Biochemist: The target is a DUF2789 domain-containing protein from Pseudomonadota, possibly just one domain of it: MDTATRDLNTLFDQLGLASSDHDIEDFIHQHGGTLADSMHLHQAPFWNESQSKFLVEAVREDAEWAETVDTLSALLRH

The starting nanobody, numbered sequentially along its chain, is: QVQLVESGGGLVQPGGSLRLSCAASGITISSSFAGWYRQAPGKQRELVARSFLSGRTDYADSVKGRFTISRDNDKSTVYLQMNSLKPEDTAVYYCNIIPFYRSPGSDPDSWGQGTQVTVSS

Structure prediction before any mutation:
């Protein structure tokens, strides 16, 4: 089932995470700066297996997700 | 296209103050995450301050109480007020802006060229 929007809130919801703007800010506060320059987002240690697999598949199979995943990657890398 | 121009750096004595500015064009800062980072010679770039869309701010422990990040959405500018400067604050300071809602084809990650801050007696 496709969502109508591929934004950060929807990405968090698909990952099974709390997905309000405040929840996203808390996540970035907790994990910001922890993604190494050489690490892809799906490789981060705080994902479970389902979340990591979703991130890989979303980017590979849905170009609209790729932009949002890139945004999250940037946020967690800095 | 997104362009960021940092300014306000310079040479200052210990205890002094500087205000850094990051003028942004091609991007809406009210819907963006904004941050200041610094890199001293031989060190990794480190977070100094981060400003969230809600107005929430995060600071590195080493600058809490001395530095304040702020923004003026009308002027499309992000600021870093630096007070009580110490020699340890000497670095090139970089502005970073990441849009919350990314436009197709835009860069997901924008940096300026940096502005030098030197604190010495």

Structural biologist: The structures and the changes in binding are all computer predictions, not measurements.

Biochemist: The first trial is Y to H at position 101, in the binder's CDR3. What does the tyrosine touch?

Structural biologist: Nothing consistently, and predicted binding is unchanged. Histidine finds no partner either, so the starting design remains the parent.

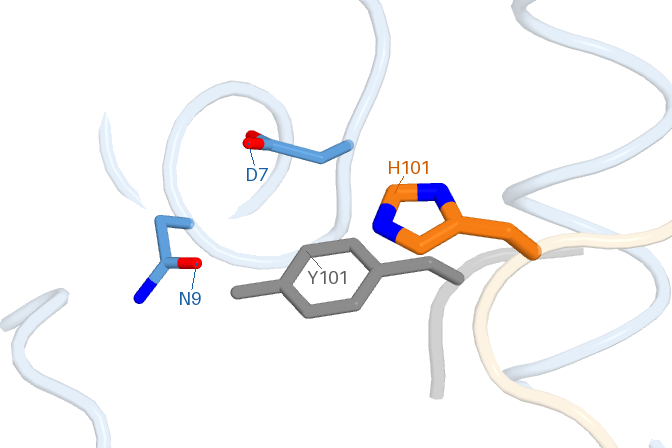
Y to H at position 101 near target D7 and N9, with the old side chain gray, the new orange and the target blue. Here and below, any dashes link polar atoms that lie close in one sampled model; a bond that most other predictions lack is treated as absent in the text.

Biochemist: What about F to V at position 33, R to Y at 56, F to R at 100 and D to N at 109?

Structural biologist: F33 rests on target I28 and L75, and F100 on L8 and I24. R56 pairs with target D26 and contacts H29, while D109 meets A74 and H78. Predicted binding is weaker, with no reliable pose. Putting a charge against the greasy L8 and I24 may hurt, but four mutations share the blame.

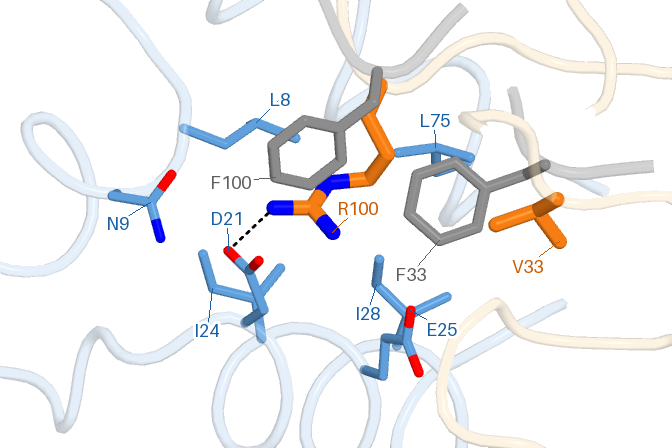
F to R at 100 and F to V at 33, near target L8, I24, I28 and L75.

Biochemist: Suppose F to V at 33 and D to N at 109 come with L to I at 53 and S to I at 103?

Structural biologist: L53 only grazes target E25, and S103 grazes E67. The modelled interface holds level, so the parent stays. V33 keeps L75, N109 still hydrogen-bonds to H78, and the backbone of I53 bonds to E25. Binder R102 gains a salt bridge to target E67, perhaps offsetting lost packing.

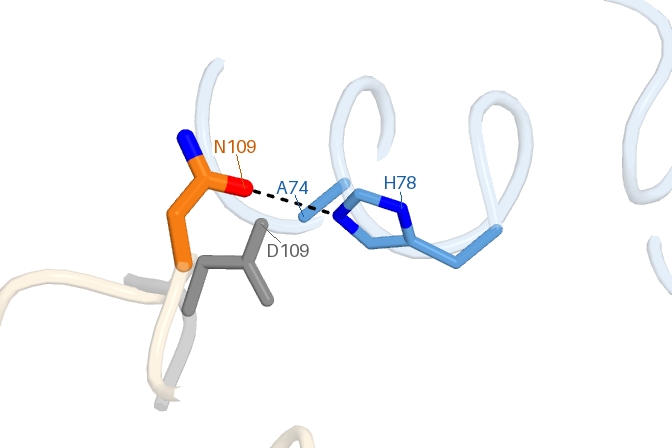
D to N at 109, beside target A74 and H78.

Biochemist: And N to S at position 96, at the base of CDR3?

Structural biologist: N96 just brushes target H78. The variant is expected to be a much weaker binder and has no dependable pose. So faint a contact doesn't explain that.

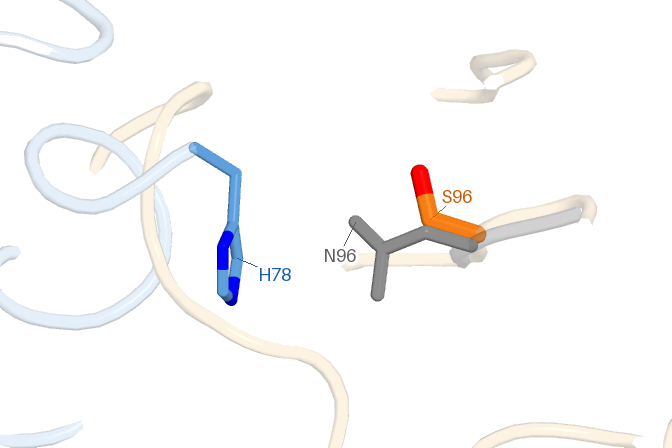
N to S at 96 near target H78, overlaid on the parent's pose.

Biochemist: Next come S to E at 54, D to S at 58, P to T at 99 and Y to F at 101.

Structural biologist: S54 hydrogen-bonds to target E25 and D58 to H29. P99 skims T71, and Y101 is free. The modelled interface deteriorates sharply, leaving the pose uncertain. Repulsion between the new glutamate and E25 is one possible cause.

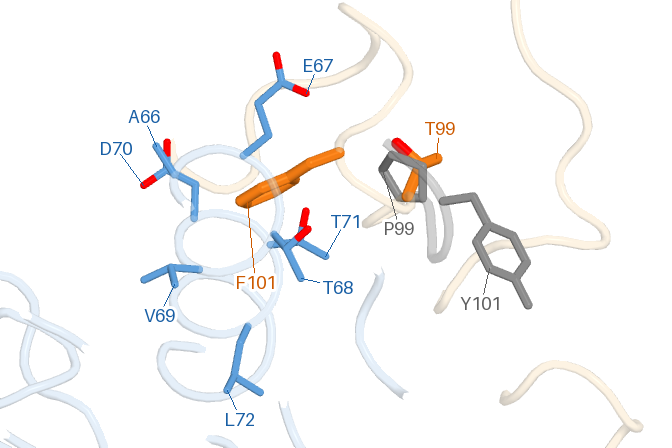
Y to F at 101 and P to T at 99, overlaid on the parent's pose near target A66 to L72.

Biochemist: How does N to G at position 96 fare?

Structural biologist: It removes the same light touch on target H78, and predicted binding is far weaker, again without a settled pose. Since serine and glycine both do poorly, asparagine may help shape CDR3.

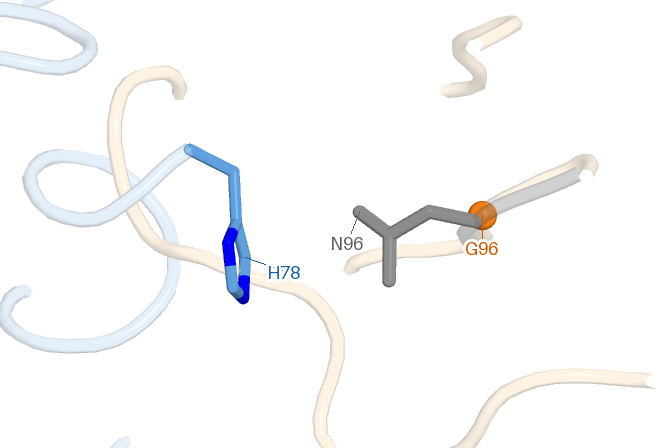
N to G at 96 near target H78, overlaid on the parent's pose.

Biochemist: What about Y to R at position 101?

Structural biologist: The tyrosine has no steady partner. With arginine the modelled interface improves, and this becomes the parent. R101 hydrogen-bonds to target N9, probably because its long, flexible side chain reaches where tyrosine and histidine do not.

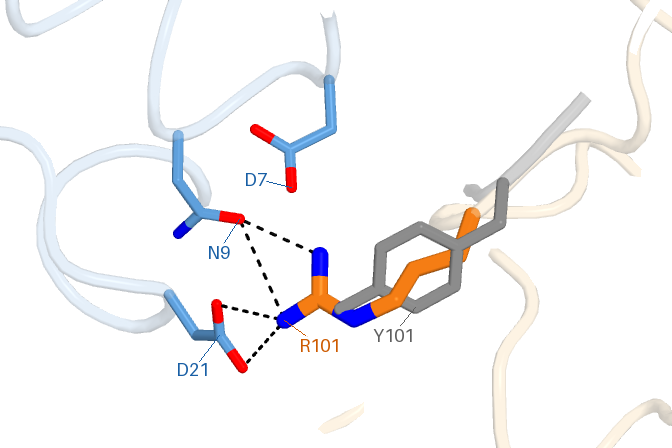
Y to R at 101, near target D7, N9 and D21.

Biochemist: Now take F to R at 33, R to S at 50, L to G at 53 and G to S at 105.

Structural biologist: In this parent F33 lies against target E25, I28 and L75, and R50 bonds to the backbone of H78. The backbones of L53 and G105 bond to E25 and E67 respectively. Predicted binding is about the same, so nothing is kept. Those three bonds go, but R33 takes over the one to H78, and binder F100 spreads onto E25, I28 and L75, apparently compensating.

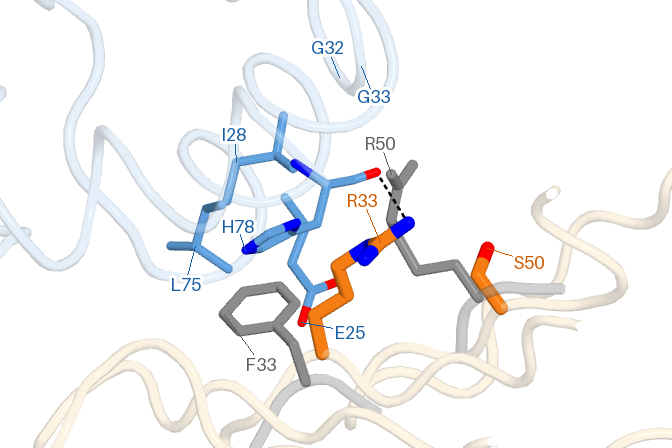
F to R at 33 and R to S at 50, near target E25, I28, L75 and H78.

Biochemist: And S to I at position 32, in CDR1?

Structural biologist: S32 makes no lasting target contact. The design is expected to be a weaker binder. Isoleucine makes none either, so the contacts offer no explanation.

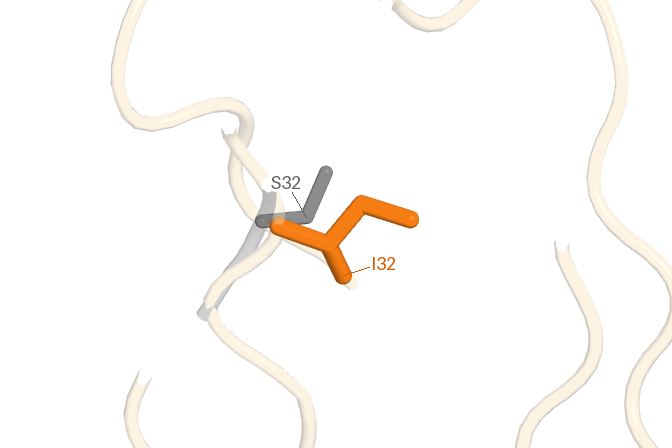
S to I at 32, with no target residue close enough to draw.

Biochemist: What happens with F to E at 33, R to Q at 50, S to D at 54 and D to T at 109?

Structural biologist: F33 covers target E25, I28 and L75, S54 bonds to E25, and R50 and D109 both bond to H78. The modelled interface deteriorates badly, and no trustworthy pose emerges. Two new acids near E25 plausibly repel it, though neither is tested alone.

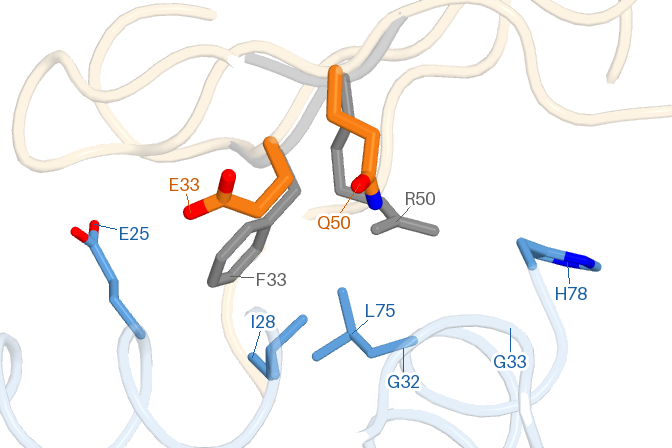
F to E at 33 and R to Q at 50, overlaid on the parent's pose near target E25, I28, L75 and H78.

Biochemist: Then F to M at 33, R to L at 56, N to G at 96 and F to K at 100?

Structural biologist: Besides the packing of F33 and the faint contact of N96, that replaces R56's salt bridge to target D26 and F100's packing on L8, D21 and I24. Predicted binding is much weaker, with the pose unresolved. G96 was damaging alone, so this says little about the others.

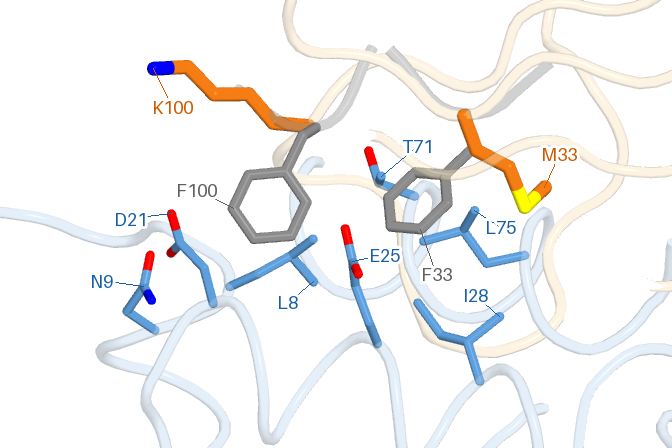
F to K at 100 and F to M at 33, overlaid on the parent's pose near target L8, D21, I28 and L75.

Biochemist: How about A to M at 34, L to I at 53, R to Y at 56 and P to L at 108?

Structural biologist: A34 has no steady contact, L53's backbone bonds to target E25, R56 meets D26 and H29, and P108 rests on D70. This is expected to be a much stronger binder, and all four mutations enter the parent. Y56 lies across target H22, E25, D26 and H29 and hydrogen-bonds to D26. The other three positions contact what they did before, and some contact with H78 is lost. The ring's broad coverage is the likeliest reason, but the trial doesn't isolate it.

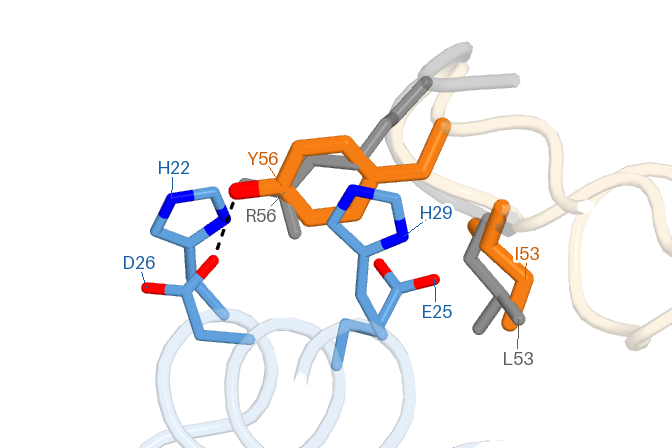
R to Y at 56 and L to I at 53, beside target H22, E25, D26 and H29.

Biochemist: What does I to L at position 98 do?

Structural biologist: I98 sits against target A74 and L75. With leucine, predicted binding is weaker. L98 keeps only L75, and binder F33 loses target I28. The side chains are the same size, so where they branch probably matters.

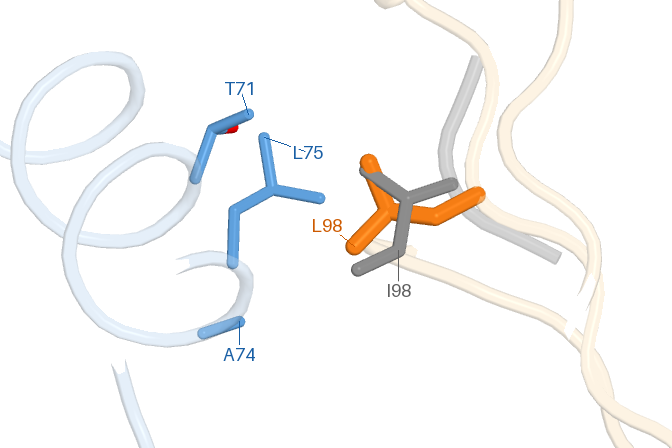
I to L at 98, beside target T71, A74 and L75.

Biochemist: And T to S at position 57, in CDR2?

Structural biologist: T57 hardly reaches target H29, and the modelled interface is essentially unchanged. Serine is equally peripheral, so the methyl group seems dispensable. The parent keeps threonine.

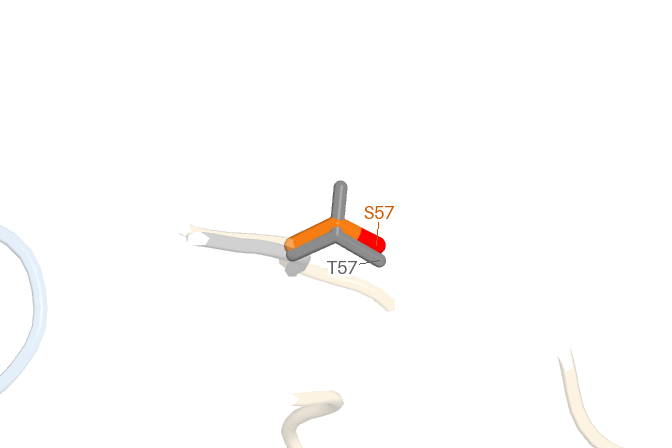
T to S at 57, with no target residue close enough to draw.

Biochemist: Consider R to V at 50, I to A at 98, F to Y at 100 and R to N at 102.

Structural biologist: R50 and I98 now both engage target A74 and L75. F100 covers L8, D21 and I24, and R102 hydrogen-bonds to E67's backbone and to T71. Predicted binding is far weaker, and the binder has no convincing placement. Shortening three contacting side chains together probably removes too much.

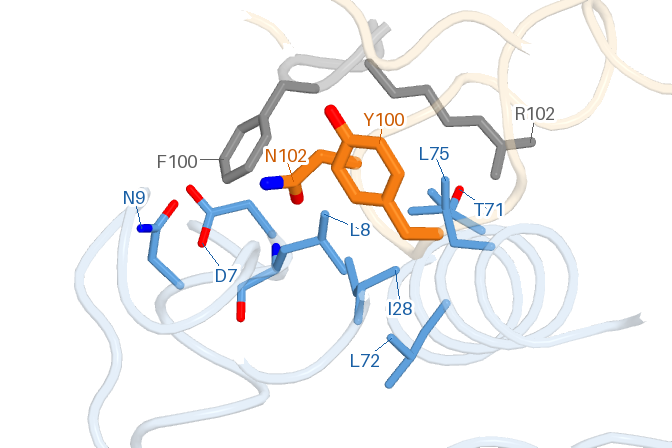
F to Y at 100 and R to N at 102, overlaid on the parent's pose near target L8, T71 and L75.

Biochemist: What about I to K at 53, F to K at 100, P to R at 104 and L to N at 108?

Structural biologist: I53's backbone bonds to target E25, F100 packs around L8, P104 skims E64 and E67, and L108 rests on D70. The modelled interface deteriorates greatly and the pose shifts. K53 and N108 lose contact, K100's backbone bonds to target T71, and R104 reaches V59 and A66. The new bonds seem a poor trade for the lost packing.

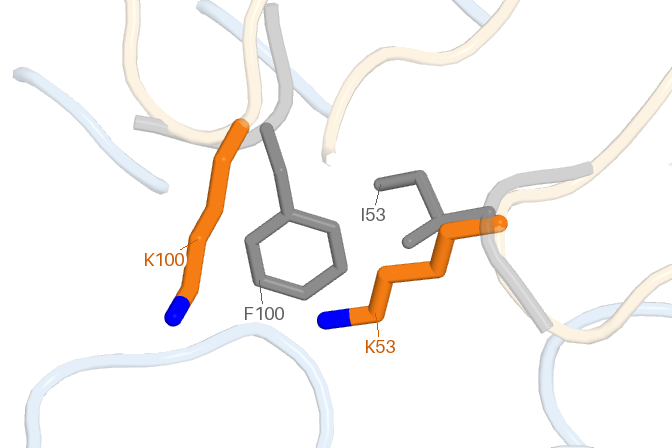
F to K at 100 and I to K at 53, with the parent overlaid on the variant's pose and no target residue close enough to draw.

Biochemist: And Y to K at position 56?

Structural biologist: Y56 spans target H22, E25, D26 and H29. The lysine variant is expected to be a far weaker binder. Like the original arginine, K56 forms a salt bridge with D26 and touches H29, but misses H22 and E25. That suggests coverage matters more here than charge pairing.

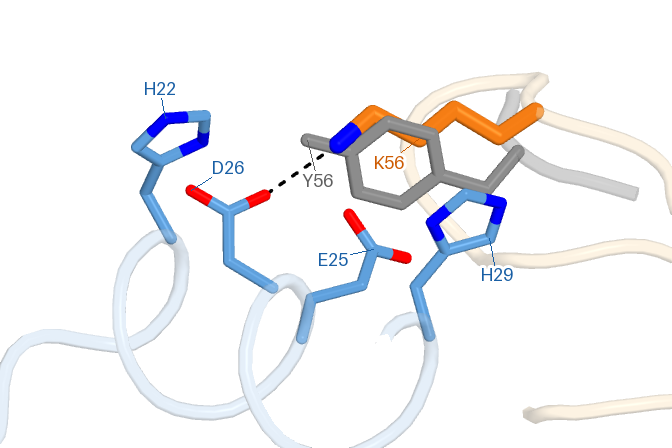
Y to K at 56, beside target H22, E25, D26 and H29.

Biochemist: What about F to L at position 100?

Structural biologist: The ring contacts target L8, D21 and I24. Predicted binding becomes much weaker. Leucine retains only D21, so being hydrophobic appears insufficient without the ring's reach.

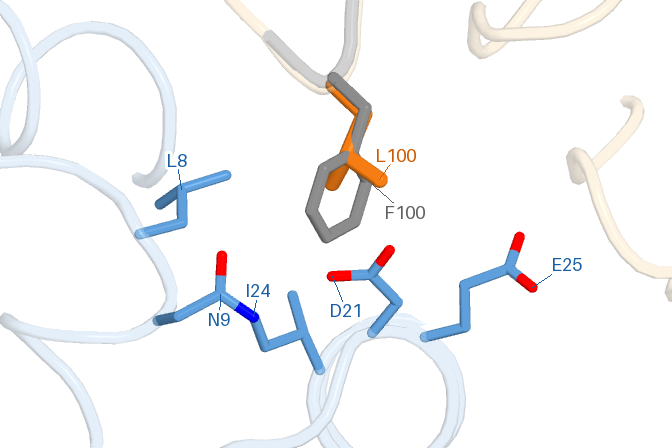
F to L at 100, near target L8, D21 and I24.

Biochemist: Which design comes out best overall?

Structural biologist: The one carrying M34, I53, Y56, R101 and L108. Its modelled interface is confident, and its predicted binding is far stronger than the starting design's: QVQLVESGGGLVQPGGSLRLSCAASGITISSSFMGWYRQAPGKQRELVARSFISGYTDYADSVKGRFTISRDNDKSTVYLQMNSLKPEDTAVYYCNIIPFRRSPGSDLDSWGQGTQVTVSS

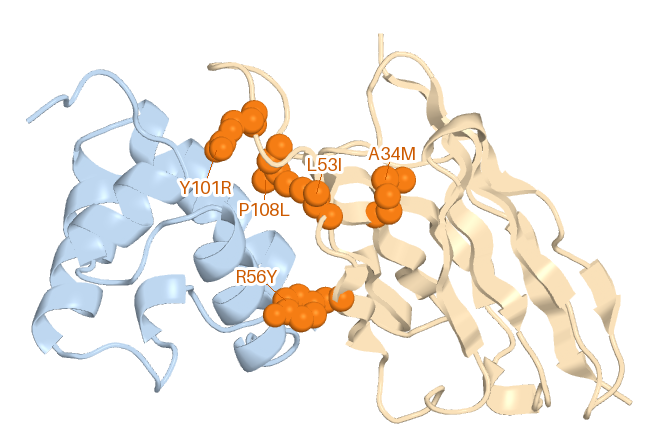
The final complex, with the target pale blue, the binder pale orange and the mutated side chains as orange spheres.

Biochemist: So what does this target want from a binder?

Structural biologist: The predictions favor aromatic rings against its helices: Y56 over target H22, E25, D26 and H29, F100 over L8, D21 and I24, and F52, never varied, beside I28 and H29. Binder I98 suits target A74 and L75, while position 33 can vary when other mutations accompany it.

For polar contacts, they favor R101, which ends up reaching both target N9 and D21, along with R102 at E67 and T71, and S54 at E25. They argue against shrinking N96, or putting isoleucine at 32, lysine at 56, or leucine at 98 or 100. Acids near target E25 also look risky, though they appear only in combined mutations.